Target, isopentenyl-diphosphate delta-isomerase from Bacteroidota: MQELLLVDHQDNVIGYGEKLSVHQKGELHRAFSIVVFNSKGELLLQKRAKDKYHSGGLWTNACCSHPLKDEELEDTLHKKLMGEMGFDCELHFLYKFIYRSVYENGLTEHEYDYVYVGSFDGKPNPDPEEAEDFKWMKVENIKLDILQHPETYSSWFKLIITELDQYSQQIHKLIF

Starting minibinder, 64 residues: MKRLSDATVTYDAGNGEIIFNFPDGELIVPIDDEQVELYDLDDVADDPEELRARALEVLRAERQ

Predicted structure:
Amino acid sequence: MQELLLVDHQDNVIGYGEKLSVHQKGELHRAFSIVVFNSKGELLLQKRAKDKYHSGGLWTNACCSHPLKDEELEDTLHKKLMGEMGFDCELHFLYKFIYRSVYENGLTEHEYDYVYVGSFDGKPNPDPEEAEDFKWMKVENIKLDILQHPETYSSWFKLIITELDQYSQQIHKLIF
Amino acid sequence: MKRLSDATVTYDAGNGEIIFNFPDGELIVPIDDEQVELYDLDDVADDPEELRARALEVLRAERQ
Repeated sequence: MQELLLVDHQDNVIGYGEKLSVHQKGELHRAFSIVVFNSKGELLLQKRAKDKYHSGGLWTNACCSHPLKDEELEDTLHKKLMGEMGFDCELHFLYKFIYRSVYENGLTEHEYDYVYVGSFDGKPNPDPEEAEDFKWMKVENIKLDILQHPETYSSWFKLIITELDQYSQQIHKLIF
Repeated sequence: MKRLSDATVTYDAGNGEIIFNFPDGELIVPIDDEQVELYDLDDVADDPEELRARALEVLRAERQ
């Protein structure tokens, strides 16, 4: 009985919906994306497991998920990061945006996505049901790889990576 | 990478949205009536390059 938070354009919660139904109807709901840097300034990427609902086998940020009706966003962030990638860290809000994509299976992501940043210098331990691989890359190298192989990255990650430059000073203050 | 400056932009007056279109998804910027007037969105809606320029102004103002 886990329900997503339905929101309006002003990010007010206006209702709740079951996950599959929300994605079948394309309803705007709250979500989050976590980006993680190490002390060398490299960004953590995960390779999504191939049997995920959508974007399986694609590279993306460290973790994405949804806050749920009966959970505090802060608790959900840490729980999901630990569950998917086998580590936790301090997380700081950067910005939010609305993203929409229709996938080949007919489901729609339509999200008010909250982008959080953190830092971690250890070795991630991904849950293979969620992520089949990980790597660390400098942001500039990620951008070059996206230019050459855009089909190997998730659509929301390509939006996030272009915006990180605007927040470089804030990120530096928050995690370095 | 110049993804936003290369996007096709559309203005959906009915839903109050500026939409940056990409092959694999959309960035949606909600707008209110004050922003429509301030940025002349109704007047530039049929000029793709001018609409994109105004859309980038809206986005930059909201990210500050």

The site centres on a target strand running from Y95 to S101, flanked by the loop residue H9 and by a helical surface that includes S155, K158, L159, T162 and E163. The binder's third strand pairs with the target strand through backbone hydrogen bonds, while its second strand, loops and third helix meet the surrounding side chains.

All structures and binding outcomes here are computed predictions, not measurements. Each step makes a change to the baseline, the best design so far, and is compared with it.

Step 1. Under I28T, predicted affinity moves sharply downward. Binder I28, in the third strand, pairs its backbone with target I98 and rests against I98 and R100. The variant has no reliable placement on the target. Threonine keeps the branched shape that suits a strand, so the likely cost is a smaller, more polar side chain. I28 stays.

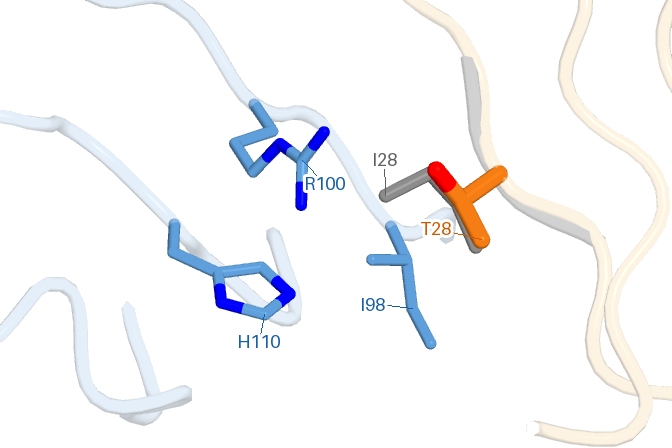
I28T overlaid on the baseline pose near target I98, R100 and H110, with the old side chain gray, the new one orange and target residues blue. Here and below, any dashes link polar atoms that lie close in one sampled model; some don't hold up in repeat predictions, and the text doesn't count them.

Step 2. L27W is predicted to be roughly binding-neutral. Binder L27, also in the third strand, touches target F97. Tryptophan keeps that contact and reaches Y95, L159 and E163. Elsewhere, binder L4 meets target E163 and binder E17 forms a salt bridge with R100, but binder R3 and R63 stop packing against K158 and Y95, respectively. The gains and losses may cancel, and the baseline keeps leucine.

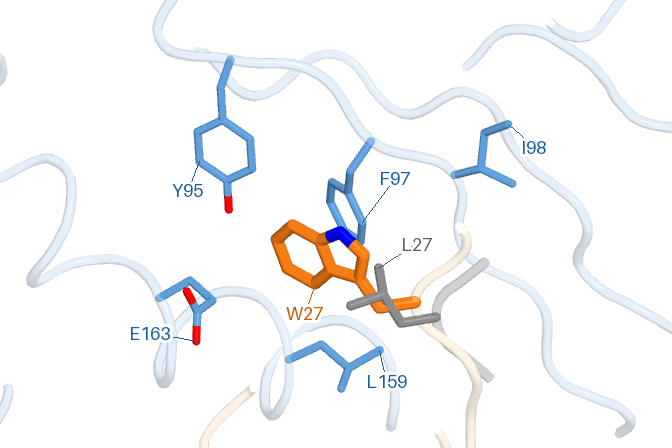
L27W with target Y95, F97, I98, L159 and E163.

Step 3. With P30A in place, the binder is expected to hold the target far more loosely. Binder P30, further along the third strand, sits against target H9 and I98. Alanine yields no trustworthy complex, perhaps because it lacks both the ring's contact surface and its restraint on the backbone. Proline is retained.

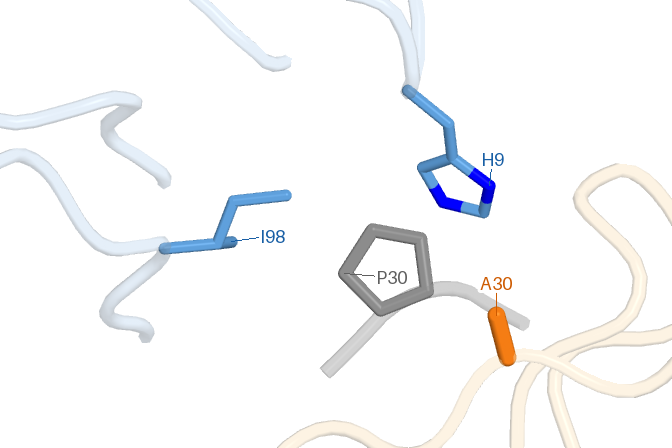
P30A overlaid on the baseline pose, beside target H9 and I98.

Step 4. Under E17N, computed affinity falls steeply. Binder E17, in the second strand, lies against target H9 and hydrogen-bonds to it. Asparagine keeps a hydrogen bond but loses the packing, as does binder E26 with target R100 and binder R63 with Y95. Glutamate's length or charge may help seat the wider interface. E17 stays.

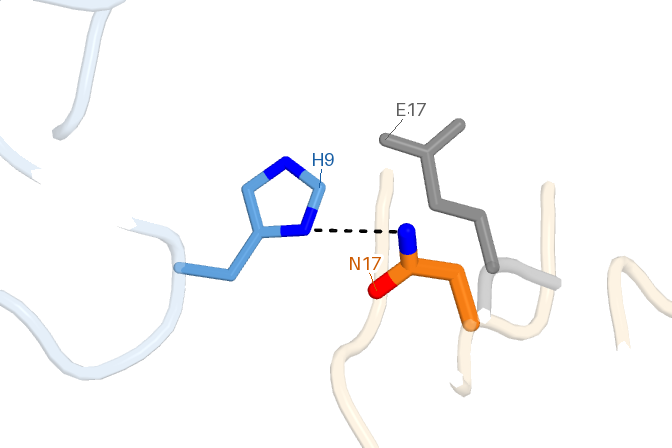
E17N beside target H9.

Step 5. R63L is a large loss for predicted binding. Binder R63, in the third helix, leans on target Y95 and forms a salt bridge with E163. The variant cannot be placed with confidence. Leucine is shorter and uncharged, which suggests that hydrocarbon surface alone does not replace arginine's reach and charge. The change is dropped.

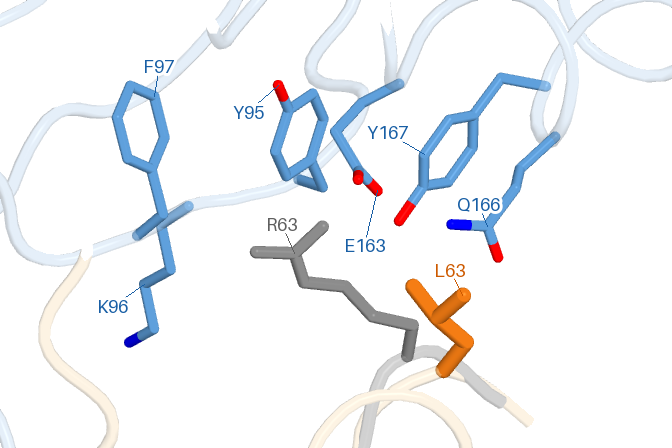
R63L overlaid on the baseline pose, near target Y95, K96, E163 and Y167.

Step 6. Once E26I is introduced, the binder is predicted to bind much more weakly. Binder E26, in the third strand, engages target R100 through backbone pairing, side-chain packing and a salt bridge. Isoleucine suits strands but cannot complement arginine's charge, a plausible reason why no dependable pose emerges. The baseline is unchanged.

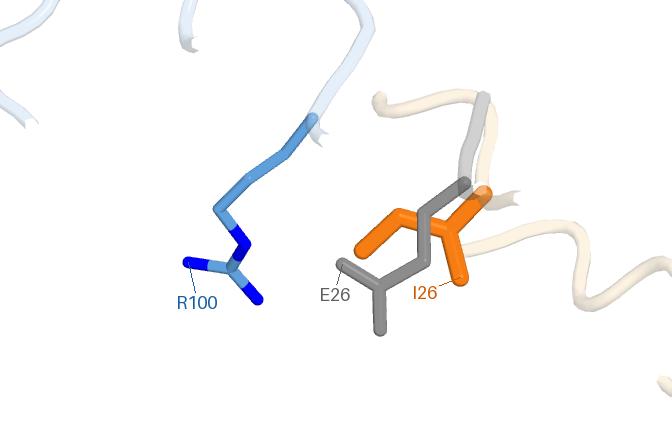
E26I beside target R100.

Step 7. Under G25K, modelled affinity drops a long way. Binder G25, at the start of the third strand, only grazes target Y99, R100 and S101. The variant's position is uncertain, so any cause is an inference: a long, positive side chain may be poorly accommodated near target R100 and K158. Lysine is not carried forward.

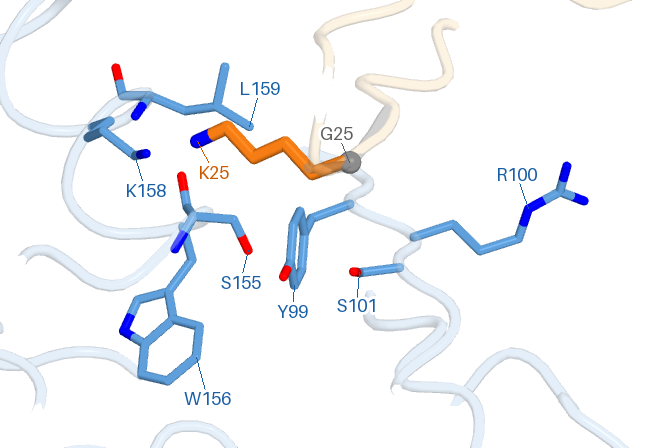
G25K overlaid on the baseline pose, among target Y99, R100, S101, S155, K158 and L159.

Step 8. E26Y is a heavy loss for computed binding. Tyrosine could in principle stack against target R100, but the variant settles into no convincing complex. With both an aliphatic and an aromatic replacement failing, the salt bridge from binder E26 looks like the important feature. Glutamate stays.

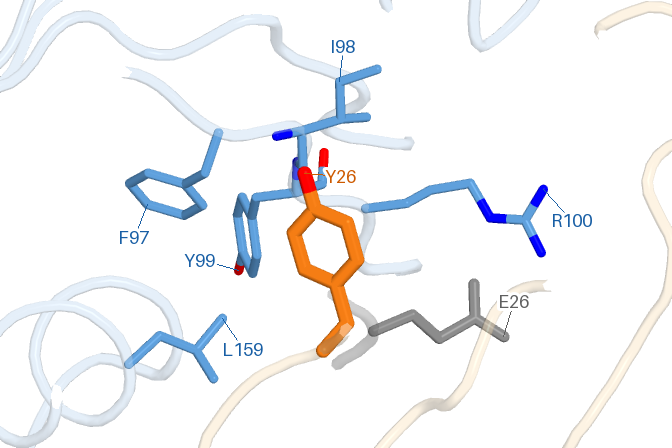
E26Y overlaid on the baseline pose, with target F97, I98, Y99, R100 and L159.

Step 9. With D24E, the binder is expected to bind more loosely. Binder D24, in the loop before the third strand, makes backbone hydrogen bonds to target S101 and S155 and a salt bridge with K158. Glutamate keeps the bridge and the S101 bond but loses the S155 bond, and it packs against K158 while binder R3 ceases to. The extra methylene probably disturbs the loop's fit. D24 remains.

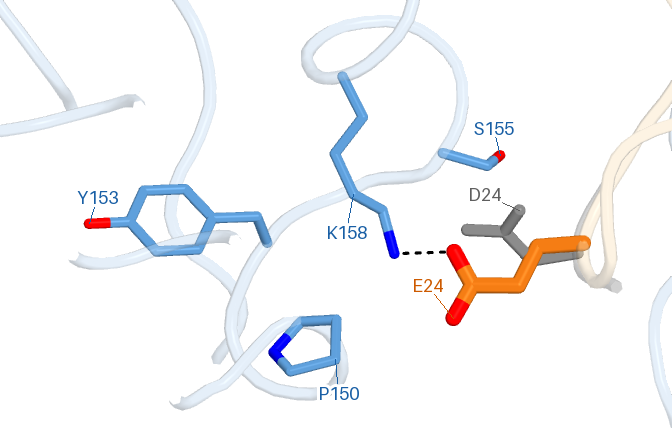
D24E with target P150, Y153, S155 and K158.

Step 10. Under F22Y, predicted affinity moves downward. This second-strand position touches target L159 with either ring. Binder K2 gains a backbone hydrogen bond to target T162 and binder R63 gains packing against E163, while binder R3 loses its packing against K158. These contacts do not explain the decline, though a hydroxyl may be costly in nonpolar surroundings. F22 is kept.

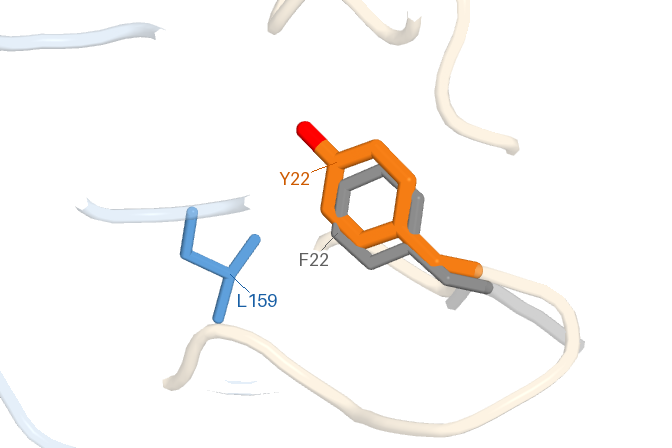
F22Y beside target L159.

Step 11. P30Y is a large loss for modelled binding. A bulky aromatic replaces the compact proline that meets target H9 and I98, and no reliable pose results. Added surface evidently does not stand in for proline, whose shape or rigidity may matter more. The baseline holds.

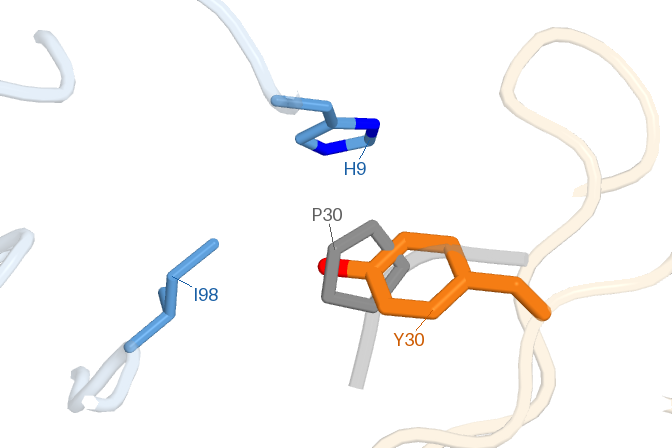
P30Y overlaid on the baseline pose, beside target H9 and I98.

Step 12. Once P30T is made, the binder is predicted to bind far more loosely. Threonine is close to proline in size, yet the variant again lacks a credible placement. Small, large and branched replacements all fail beside target H9 and I98, which points to the proline ring itself. P30 stays.

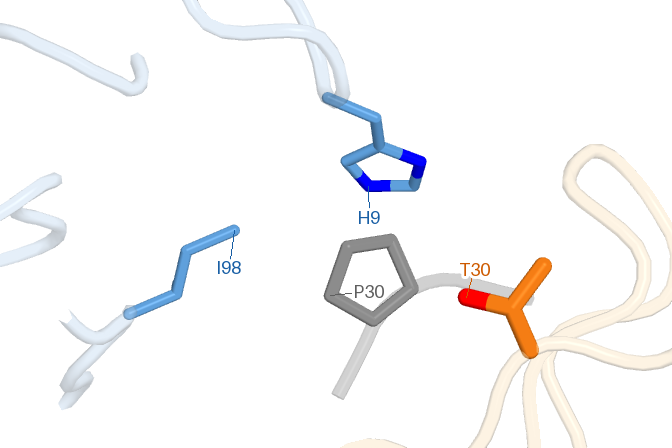
P30T overlaid on the baseline pose, with target H9 and I98.

Step 13. Under E17R, computed affinity falls sharply. The change reverses the charge of the binder residue that hydrogen-bonds to target H9, and the complex becomes too uncertain to read. Repulsion from nearby target R100 is possible, and together with E17N the result suggests a preference for an acid. Arginine is discarded.

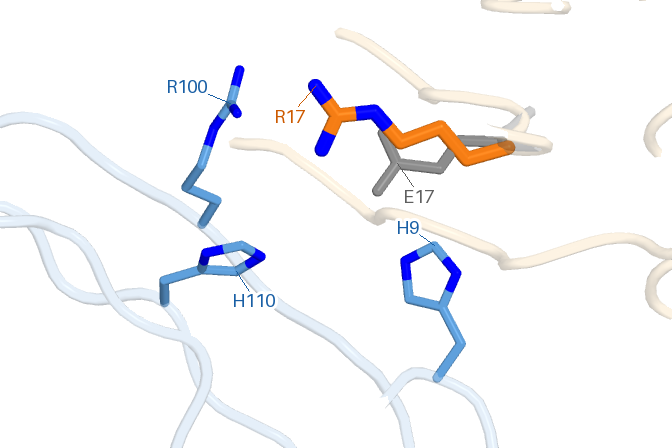
E17R overlaid on the baseline pose, near target H9, R100 and H110.

Step 14. R3E is a gain for predicted binding. Binder R3, in the N-terminal loop, lies against target K158, bringing like charges together. Glutamate makes no persistent target contact, so the benefit probably comes from relieving repulsion. Its binder neighbours also gain packing, M1 against target L159 and L4 against E163. The R3E design becomes the baseline.

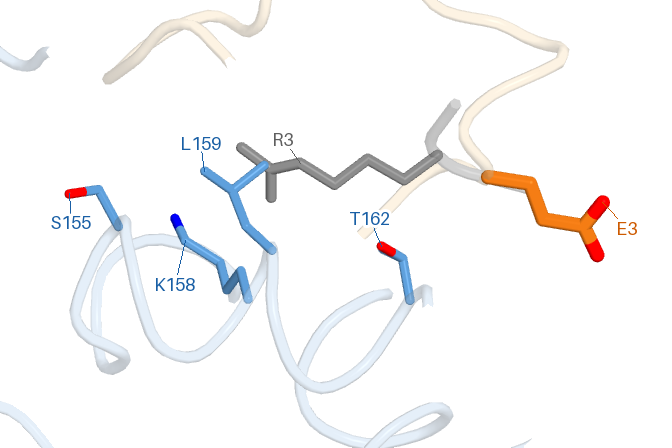
R3E with target S155, K158, L159 and T162.

Step 15. With E17R added to the new baseline, the binder is expected to bind much more loosely. As before, replacing the glutamate that faces target H9 leaves no well-defined complex. Whatever R3E relieves near target K158 apparently cannot offset this change. The baseline remains R3E alone.

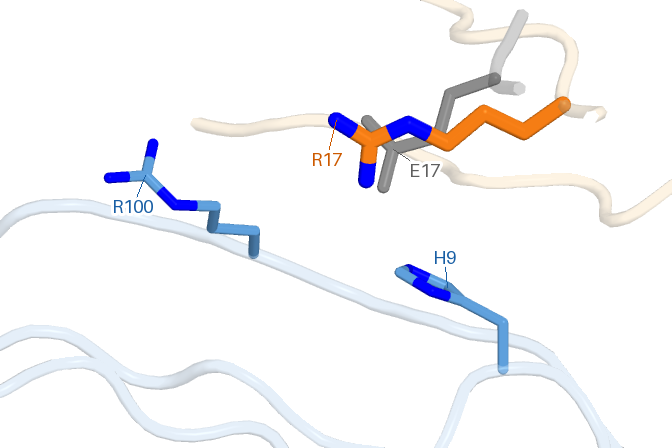
E17R with target H9 and R100.

Step 16. Under R63Q, modelled affinity moves downward. In the current baseline, binder R63 rests on target Y95 and Y167, hydrogen-bonds to the K96 backbone and forms a salt bridge with E163. Glutamine hydrogen-bonds to E163 and Y167 and still touches Y167, but gives up Y95, K96 and the charge pair.

Binder R60 now bridges to target E163 and engages Q166, while binder M1 loses K158 and L159. The substitute polar contacts may explain why glutamine seems less damaging than leucine, but they fall short of restoring predicted binding. R63 stays.

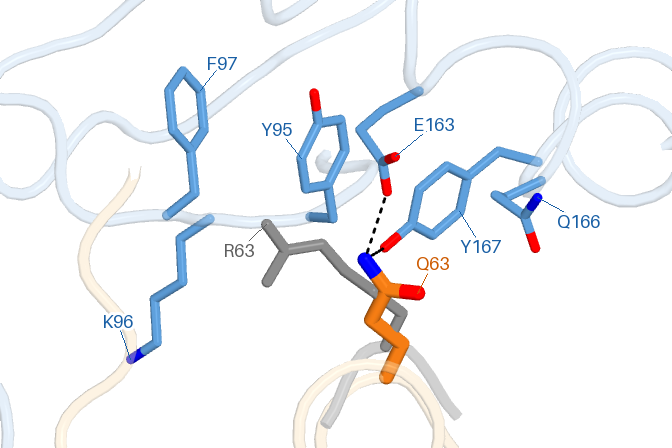
R63Q with target Y95, K96, E163, Q166 and Y167.

Step 17. M1K is a loss for computed binding. Binder M1, at the tip of the N-terminal loop, lies across target K158, L159 and T162. Lysine holds no lasting contact, and binder L4 also comes away from target E163. A flexible nonpolar side chain seems to suit this patch better than a positive charge near K158. Methionine is retained.

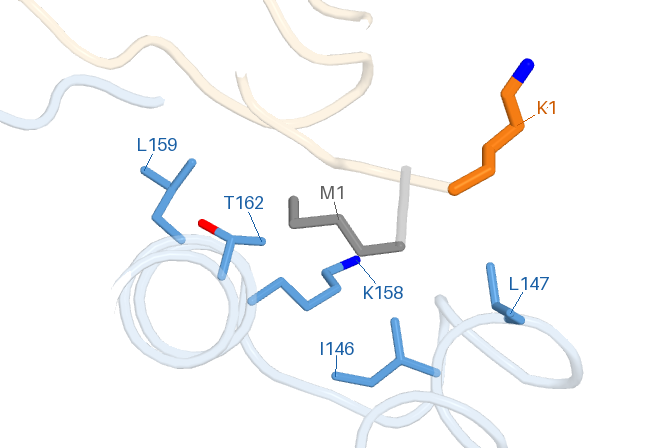
M1K with target I146, L147, K158, L159 and T162.

Step 18. With N15D in place, the binder is predicted to bind about as before. Binder N15 sits in a loop at the rim and only brushes target H9, as does aspartate. The position seems too peripheral for the added charge to matter. The baseline keeps asparagine.

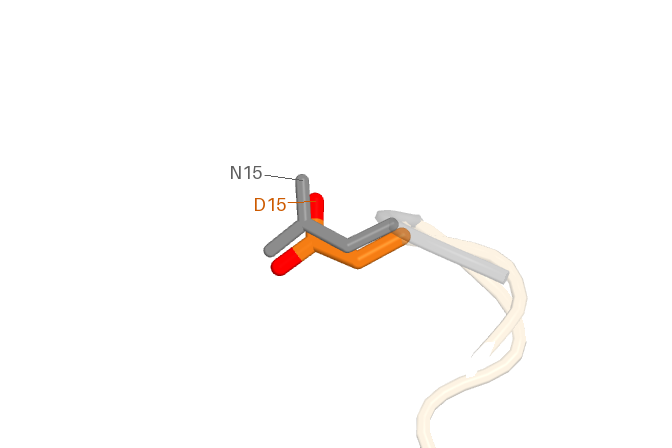
N15D, with no target residue near enough to be drawn.

Step 19. Under G25V, predicted affinity moves upward. Binder G25 has no side chain and makes only glancing contact with target R100 and S101. Valine nestles against target Y99, S155 and L159. It probably fills unused space, and its branched shape may also steady the third strand. The earlier failure of lysine therefore seems to reflect length or charge, since there is room for a side chain. G25V joins the baseline.

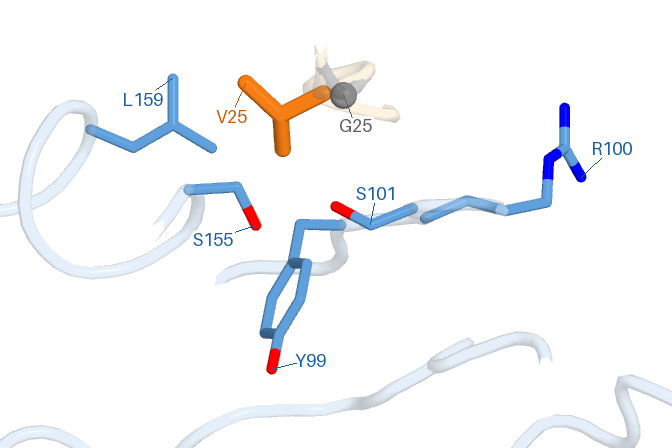
G25V with target Y99, R100, S101, S155 and L159.

The best design overall is R3E/G25V, which has a confidently modelled interface and is predicted to bind better than the start.

Final sequence: MKELSDATVTYDAGNGEIIFNFPDVELIVPIDDEQVELYDLDDVADDPEELRARALEVLRAERQ

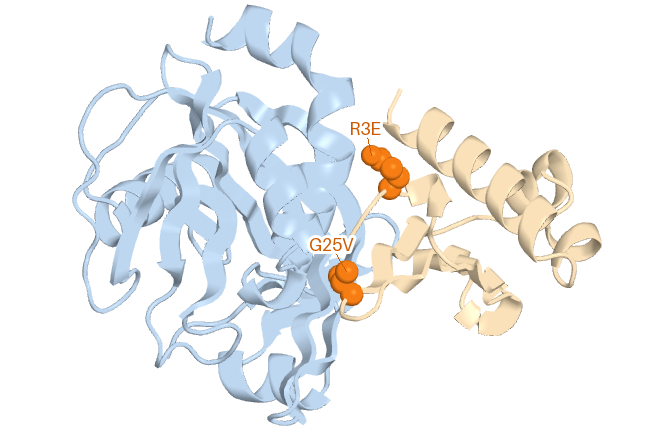
The whole final complex, with the target pale blue, the binder pale orange and the side chains changed by R3E/G25V as orange spheres.

Against this target, the predictions favor a binder strand that pairs with the backbone of target I98 and R100 and carries closely matched side chains. On the binder, that means a compact hydrophobe such as valine at 25, glutamate at 26 for target R100, isoleucine at 28 over I98, and proline at 30 against H9 and I98. Binder position 27, over target F97, accepts leucine or tryptophan about equally.

Around that strand, they favor binder E17 for target H9, the short acid D24 for S155 and K158, nonpolar M1 and F22 against L159, and R63 to span Y95 and E163. Binder position 3 does better as glutamate than as arginine, even without a steady contact.

The predictions argue against positive side chains at binder positions 1, 3, 17 and 25, removing the charge at 17, 26 or 63, lengthening D24, introducing a hydroxyl at 22 or 28, and replacing P30.